Designing a minibinder against a bacterial DeoR C-terminal sensor domain-containing protein

Target sequence: MKNIDPKRYNLSSRTILRQIGKNNISIIVDRKSRIIMKDGQRIMKQAQAIHQINSNMKITVLTSAPVCSKTRAFLLEKNIFIKEL

Starting binder, 74 residues: SEEMQELVSAAVEQMLAVPPETFIKAAKNNFPREEAEFIKDYILKNVKDPKKRKKKLEVYKLLMESYKKEEENQ

The predicted pose of the binder on its target:
């Protein structure tokens, strides 16, 4: 598991990315507040930026926060799995 | 591998949270057919509730049928 400079994907320096495989990147969201639709939309845009550079990248979200069921479904419709740590 | 187990566990945890069609689309985007078999193995090993296990295996069956239909059209 390697830390990835988010600027490689034109993402904010506050974005935490870890590469867990050759074509597998995790977006890390370490916080206590619940992941809601606003967060889901932000995550979708982050995933789109990654896919602009590597369209074959598999993207997973890893979070310490509880995830709203509506937001989980939204991300899954965008082919993004989100896992609670 | 560790990266495969992370992706498979995330998939199995979410299988019943959405309609099967939505899950199948996401799974096919994330797993080649060959790797999707790990989903079945994970369900059999880790899902202890018989009702949830049965429901997840039914969704797995639909996933594999979707792979077969796509291959037949190629």
């Amino acid at each position: 598991m390697k830390n990835i400079d988010p600027k490689r994907y034109n993402l904010s320096s506050r974005t935490i990315l870890r590469q867990i495989g050759k074509n597998n990147i995790s977006i890390i969201v370490d916080r206590k507040s619940r992941i809601i639709m606003k967060d889901g939309q932000r995550i979708m845009k982050q995933a789109q930026a990654i896919h602009q550079i590597n369209s074959n990248m598999k993207i997973t979200v890893l979070t310490s926060a509880p995830v709203c069921s509506k937001t989980r479904a939204f991300l899954l419709e965008k082919n993004i799995f989100i896992k609670e740590l | 591998s560790e990266e495969m187990q992370e992706l498979v566990s995330a998939a199995v945890e979410q299988m019943l949270a959405v309609p099967p069609e939505t899950f199948i689309k996401a799974a096919k985007n994330n797993f080649p057919r060959e790797e999707a078999e790990f989903i079945k193995d994970y369900i059999l090993k880790n899902v202890k509730d018989p009702k949830k296990r049965k429901k997840k295996l039914e969704v797995y069956k639909l996933l594999m049928e979707s792979y077969k239909k796509e291959e037949e059209n190629q």

The site on the target combines strand residues, including I20, N24, K58 and F81 to E84, with a helix bearing R72, A73, L76 and E77. Target loops add G21 to N23 and N79. All structures and outcomes here are computed predictions, and none has been measured in an experiment.

Each round makes replacements in the best design so far. At first this is the starting binder, which has no reliable placement on the target.

1. What does A26→Q do in the binder's second helix, where the alanine has no known partner? The variant ranks worse and is dropped. Its position is also uncertain, so contacts cannot explain the result.

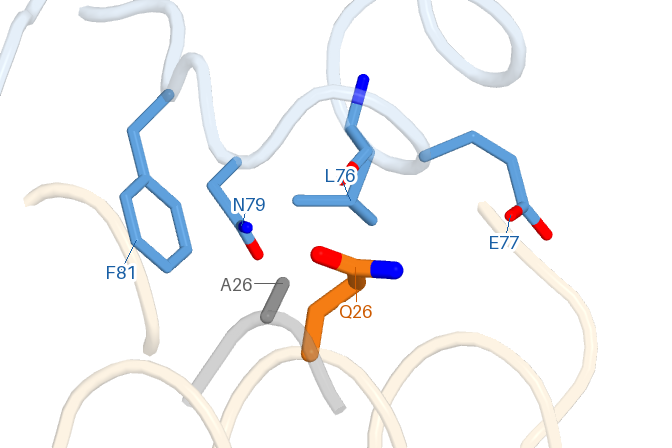
A26→Q near target L76, E77, N79 and F81, with the old side chain gray, the new one orange and target residues blue. The close-ups each come from a single predicted structure, whose polar contacts are dashed; only those that persist from model to model count as bonds in the text.

2. How does Q14→I + N30→D fare, changing two amides with no assignable contacts in the first and second helices? Predicted affinity decreases. The binder still has no settled position, and the two effects cannot be separated.

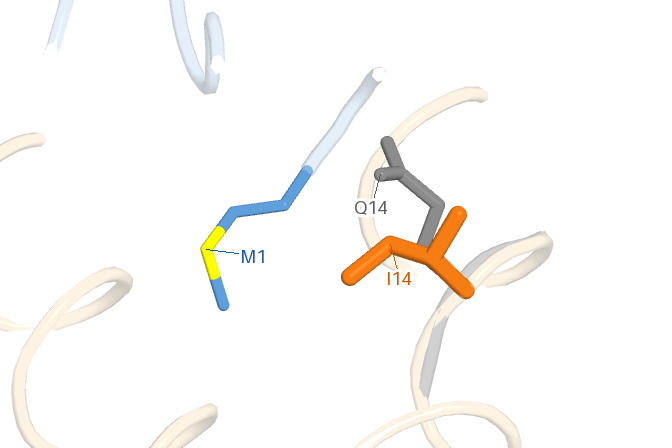
Q14→I near target M1, with the old binder laid onto the new pose.

3. Does T22→N matter, at another second-helix position whose partners are unknown? Predicted binding is essentially unchanged. Exchanging these small polar residues leaves the placement unresolved, and the starting design stays.

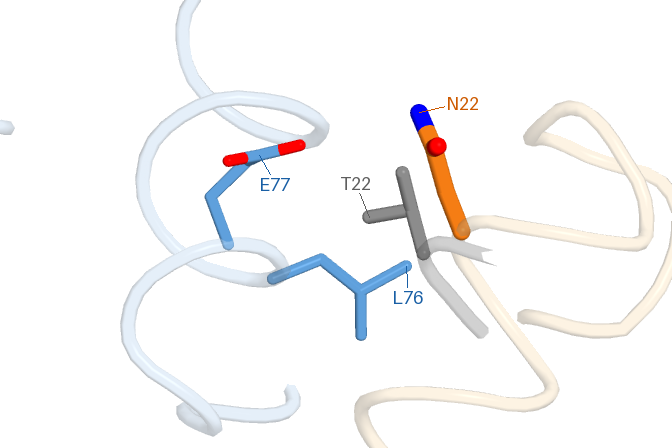
T22→N beside target L76 and E77.

4. What about Q14→L alone, putting a nonpolar side chain in place of that unplaced glutamine? The predicted effect is negative. Again there is no dependable interface to interpret.

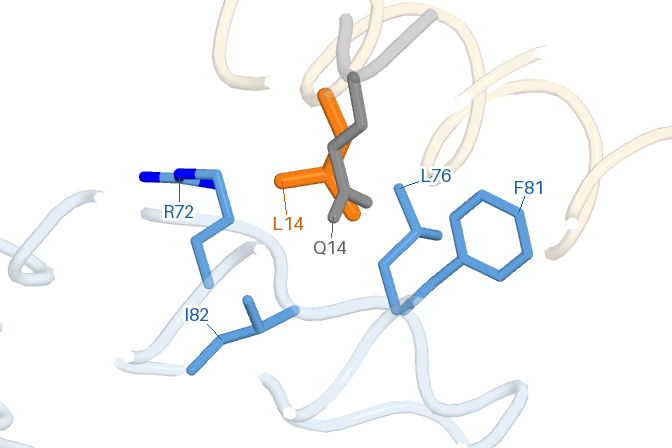
Q14→L with target R72, L76, F81 and I82.

5. What follows from A17→K, late in the first helix, where the alanine has no established contact? Predicted affinity increases greatly, and K17 is carried forward. The binder now takes a definite position, with the lysine lying against target R72. Since both are positive, the benefit may come from the lysine's long hydrocarbon stem, which reaches farther than alanine can.

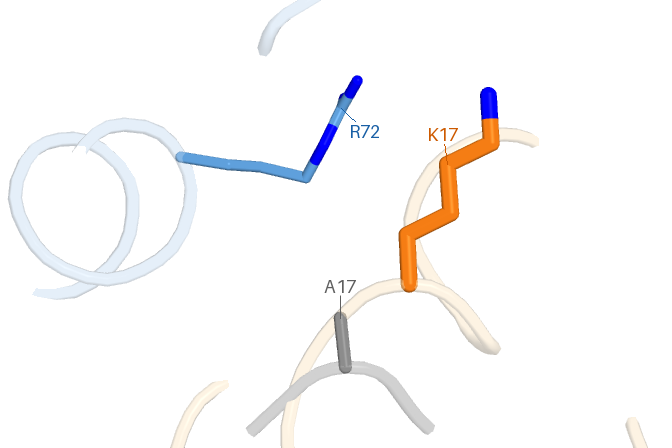
A17→K next to target R72.

6. How does the first helix take L7→P + A10→I? Binder L7 rests against target K58 and F81, and A10 against target F81 and K83. The design ranks far worse. I10 keeps the alanine's partners, but P7 makes no lasting contact. Binder E3 also loses target N23, although T22 gains target E77. Proline lacks a backbone NH and may distort the helix, but the bulkier isoleucine could contribute too.

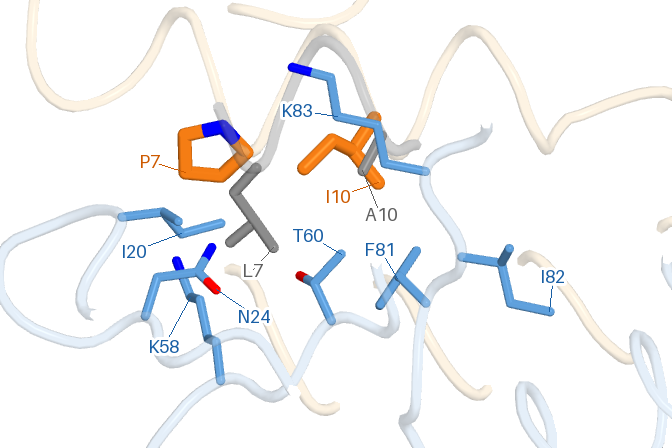
L7→P + A10→I among target I20, N24, K58, T60, F81, I82 and K83.

7. What happens with A26→I + A27→K? Binder A26 touches target L76, while A27 has no regular partner. The pair is computed to be strongly unfavorable, and the binder can no longer be placed reliably. A branched side chain at 26 may crowd the target helix, though the lysine's part is unknown.

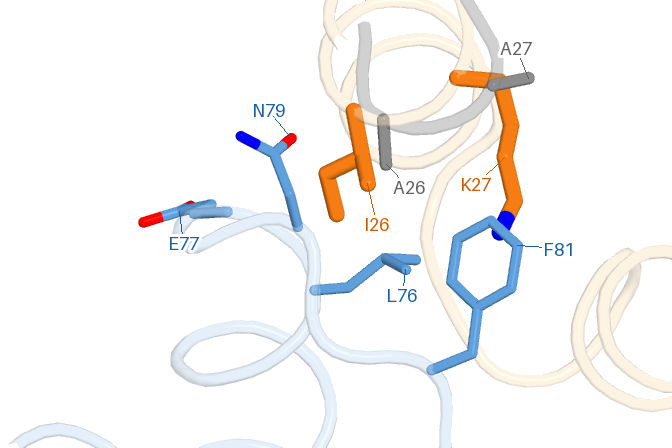
A26→I + A27→K laid onto the earlier pose, near target L76, E77, N79 and F81.

8. What do the aromatic rings of Q14→Y + V18→W bring? Binder Q14 hydrogen-bonds to target R72 and touches I82, while V18, in a loop, sits against target R72, A73 and L76. Predicted binding is sharply reduced. No clear arrangement survives, perhaps because one or both rings are too large for the space beside the target helix.

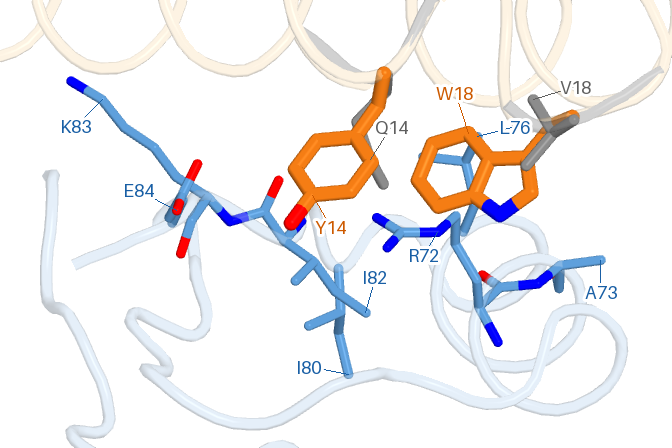
Q14→Y + V18→W laid onto the earlier pose, with target residues including R72, A73, L76 and I82.

9. What is the effect of E3→H + E13→Y? Binder E3 lies along target G21, N23 and N24, hydrogen-bonding to the asparagines' backbone. Binder E13 touches target K83 and E84 and bonds to the latter's backbone despite their like charges. Predicted affinity decreases steeply. H3 still touches target G21 and N24 but makes no hydrogen bonds, while Y13 keeps its neighbors and bonds to target E84. Binder E6 loses its salt bridge to target K83. The lost polar contacts plausibly outweigh any relief of repulsion.

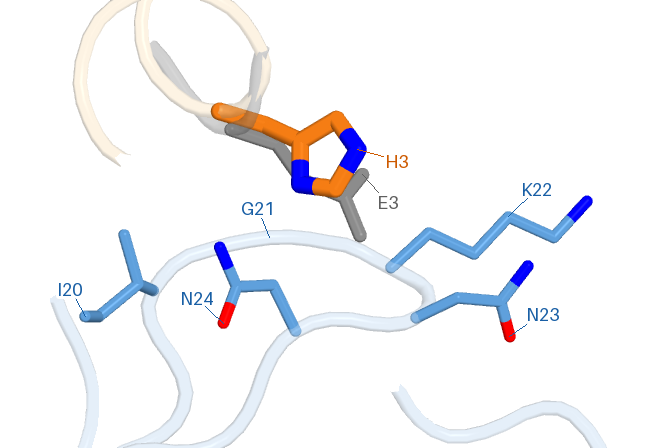
E3→H beside target I20 through N24.

10. How does K17→M + K51→E compare? Binder K17 leans on target R72, and K51, in the fourth helix, has no sustained contact. The variant ranks about the same and is not adopted. M17 still meets target R72, now without the like charge, while binder E3 loses some contact with target N23. This suggests that reach matters more than charge at 17, although the replacements could offset each other.

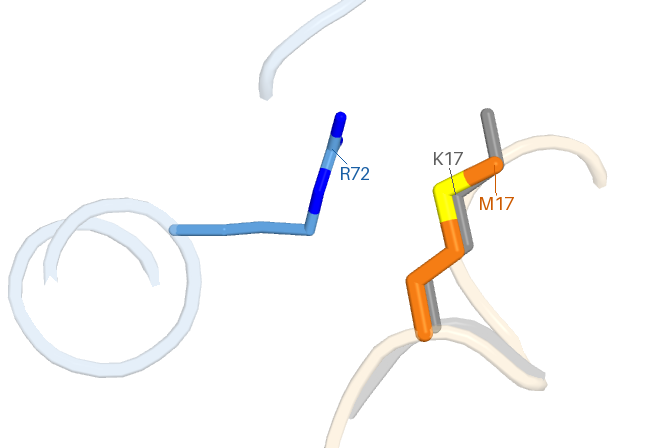
K17→M next to target R72.

11. What comes of Q14→N + K28→M? Binder Q14 bonds to target R72 and touches I82, whereas K28 has no consistent partner. Predicted binding is improved, and both replacements are kept. N14 retains the bond to target R72, adds one to the backbone of I82, and nestles against L76 and F81. Binder F23 now reaches target F81, and binder N30 bonds to the backbone of target N79. The shorter amide probably allows a closer fit, though M28, still off the interface, could act indirectly.

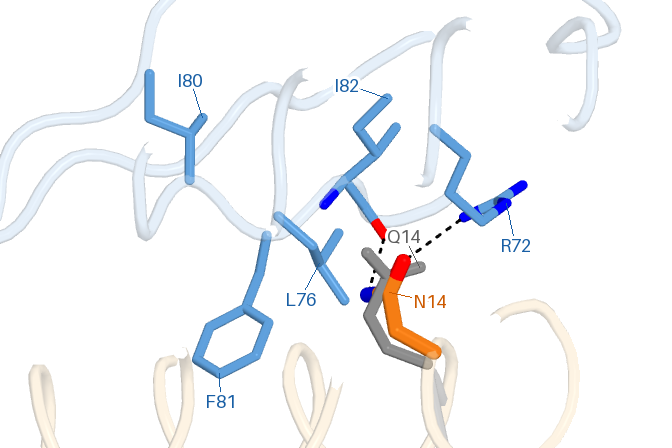
Q14→N with target R72, L76, I80, F81 and I82.

12. Where does N14→L + A26→Q lead? Both old residues touch target L76 and F81, and N14 also bonds to target R72 and I82. The predicted effect is strongly negative, and the binder's position becomes uncertain. Leucine's side chain cannot make those hydrogen bonds, and glutamine may be too large at 26. Leucine at 14 and glutamine at 26 each ranked worse in the starting design as well.

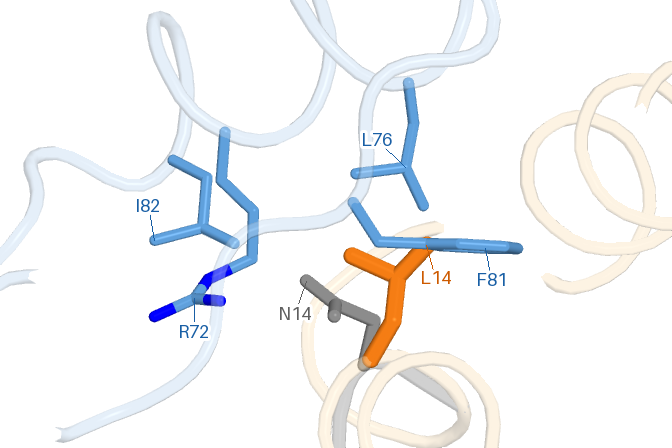
N14→L laid onto the earlier pose, near target R72, L76, F81 and I82.

13. What does L7→N change, given that the leucine lies against target K58 and F81? The design ranks worse. N7 forms a hydrogen bond to target N24, and binder E3 gains contacts nearby, but binder A10, N14 and F23 part from target K83, L76 and F81, respectively. The new polar contacts apparently do not repay the loss of a nonpolar side chain beside the aromatic ring.

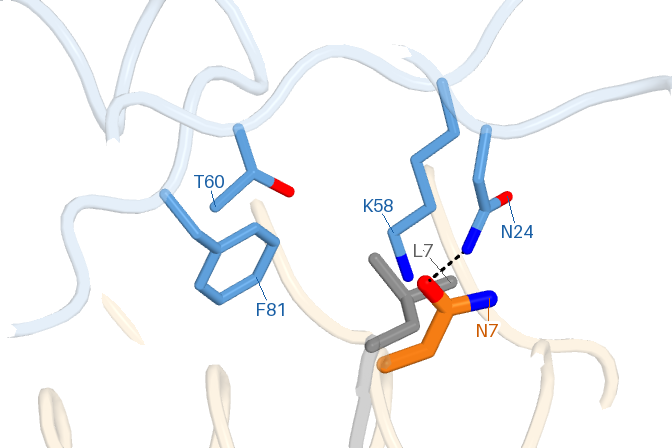
L7→N with target N24, K58, T60 and F81.

14. Does Q5→E + V59→I make a difference, when neither residue, in the first and fourth helices, stays in touch with the target? Predicted affinity increases, and both replacements join the best design so far. The new residues also stay off the interface, and the only gain is binder E3 touching target I20. The contacts do not really explain this result.

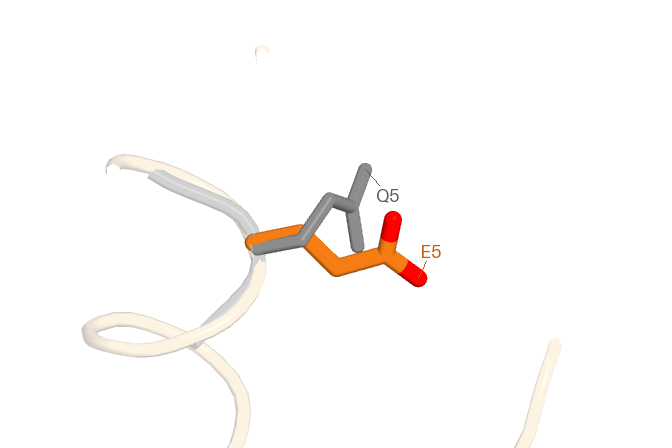
Q5→E, with no target residue close enough to be drawn.

15. How does E6→W + N14→S turn out? Binder E6 touches target I20 and forms a salt bridge with K83, while N14 links target R72 and I82 through hydrogen bonds. The pair is computed to be highly unfavorable. W6 spreads over target M1, I20, T60, L62 and K83, but the salt bridge is gone, and S14 only grazes the target. Broader contact seems not to compensate for the missing polar bonds.

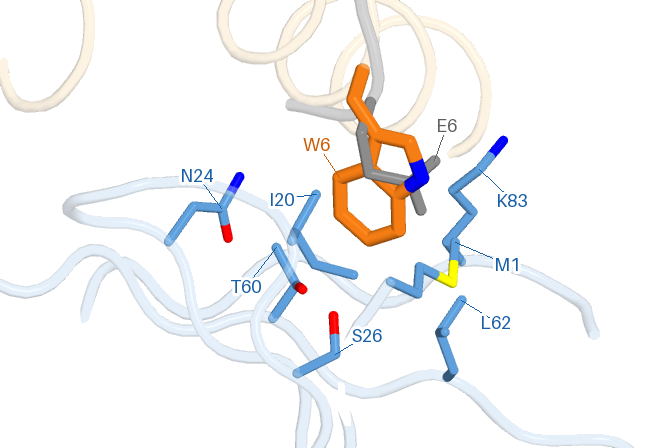
E6→W among target M1, I20, N24, S26, T60, L62 and K83.

16. What if two alanines grow, as in A11→L + A26→E? Both touch target F81, and A26 also meets target L76. Predicted binding is greatly reduced. L11 stays against target F81, but E26 keeps only target L76. Binder N14 loses target L76, and E3 loses target I20 and its bond to the N24 backbone. Extra bulk at either position may push the binder out of register.

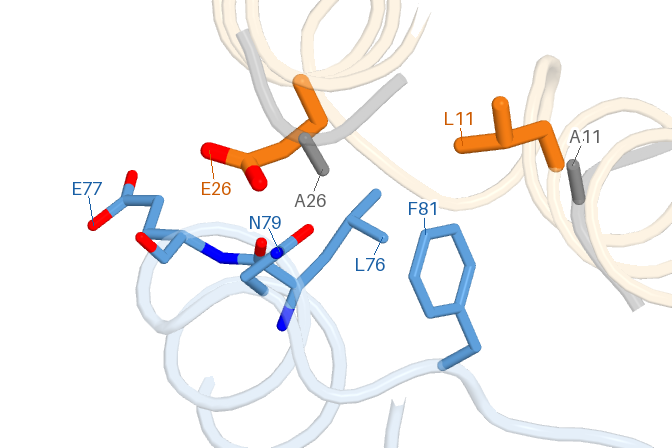
A11→L + A26→E near target L76, E77, N79 and F81.

17. What results from E3→Q + A10→M? Binder E3 bonds to the backbone of target N23 and N24 and touches I20 and G21, while A10 sits against target F81 and K83. The variant ranks far worse. Q3 retains only target I20 and G21, and M10 trades target F81 for T60 and L62. The missing carboxylate, a good acceptor for backbone NH groups, may be responsible, as may the methionine's length.

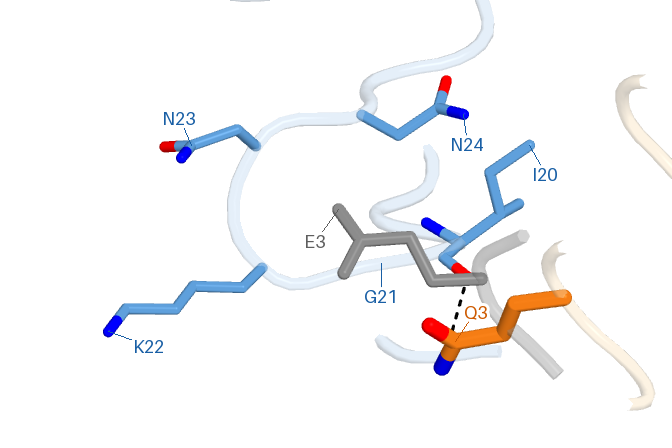
E3→Q beside target I20 through N24.

18. How does N14→Q + E70→A fare? Binder N14 touches target L76 and F81 and bonds to R72 and I82, while E70 has no stable partner. Predicted affinity decreases. Q14 keeps the bond to target R72 but merely touches I82, and binder T22 and F23 lose target E77 and F81, respectively. With M28 still present, this supports the shorter amide as the source of the gain in round 11, though E70→A prevents a clean test.

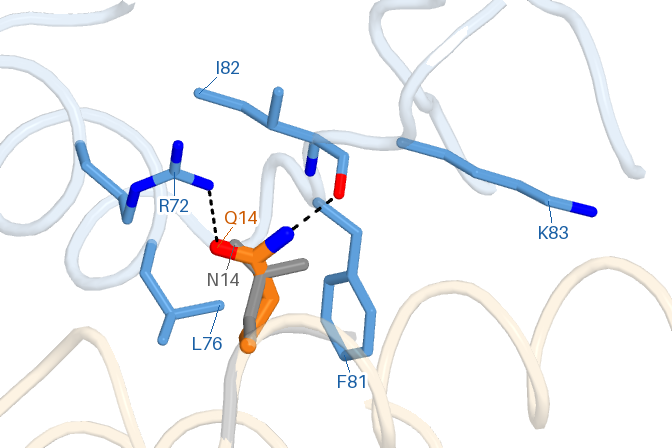
N14→Q with target R72, L76, F81, I82 and K83.

19. What does E3→N + N14→E do? Binder E3 bonds to the backbone of target N23 and N24, and N14 bonds to target R72 and I82 while touching L76 and F81. The predicted effect is negative and large. E14 forms a salt bridge with target R72 and keeps the I82 bond, but leaves L76 and F81. N3 bonds to target N24, yet the bonds to the backbone there vanish. The new charge pair apparently cannot offset a poorer fit at one or both positions.

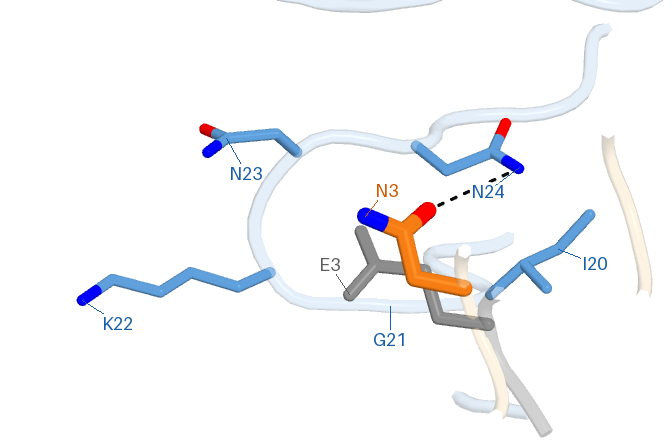
E3→N beside target I20 through N24.

The best design overall comes from round 14. It carries Q5→E + Q14→N + A17→K + K28→M + V59→I, ranks far better than the start, and has a confidently predicted interface.

Final sequence: SEEMEELVSAAVENMLKVPPETFIKAAMNNFPREEAEFIKDYILKNVKDPKKRKKKLEIYKLLMESYKKEEENQ

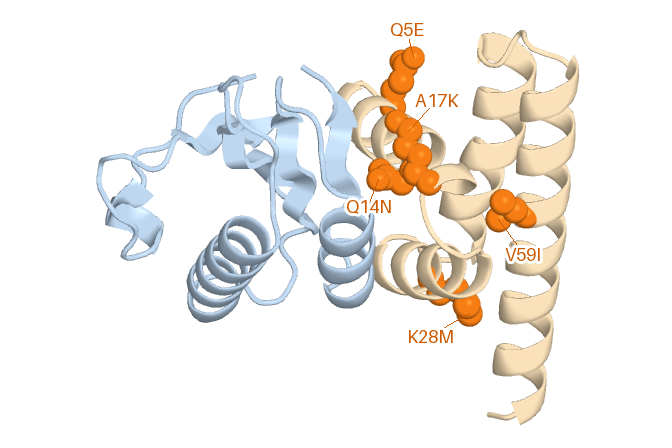
The whole final complex, with the target pale blue, the binder pale orange and side chains that differ from the start as orange spheres.

The predictions favor a binder that surrounds target F81 and L76 with closely fitting, mostly nonpolar side chains. Binder L7, A10, A11, F23, A26 and F31 gather around target F81, while V18, T22 and A26 cover target L76. Leucine is preferred to asparagine at binder position 7, and position 17 appears to want a long side chain that reaches target R72.

Around this patch, the favored designs make specific polar contacts. Binder N14 bonds to target R72 and the I82 backbone, binder E3 to the backbone of target N23 and N24, and binder E6 pairs with target K83. Binder E35 also pairs with target K58, although no round tests it.

The predictions argue against proline within the first helix, larger residues at binder positions 10, 11, 18 and 26, and giving up E3, E6 or N14. Most of these cautions rest on paired replacements, so they are less certain for any single position. Together they favor small residues where the surfaces meet closely, and polar side chains of just the length needed to reach their partners.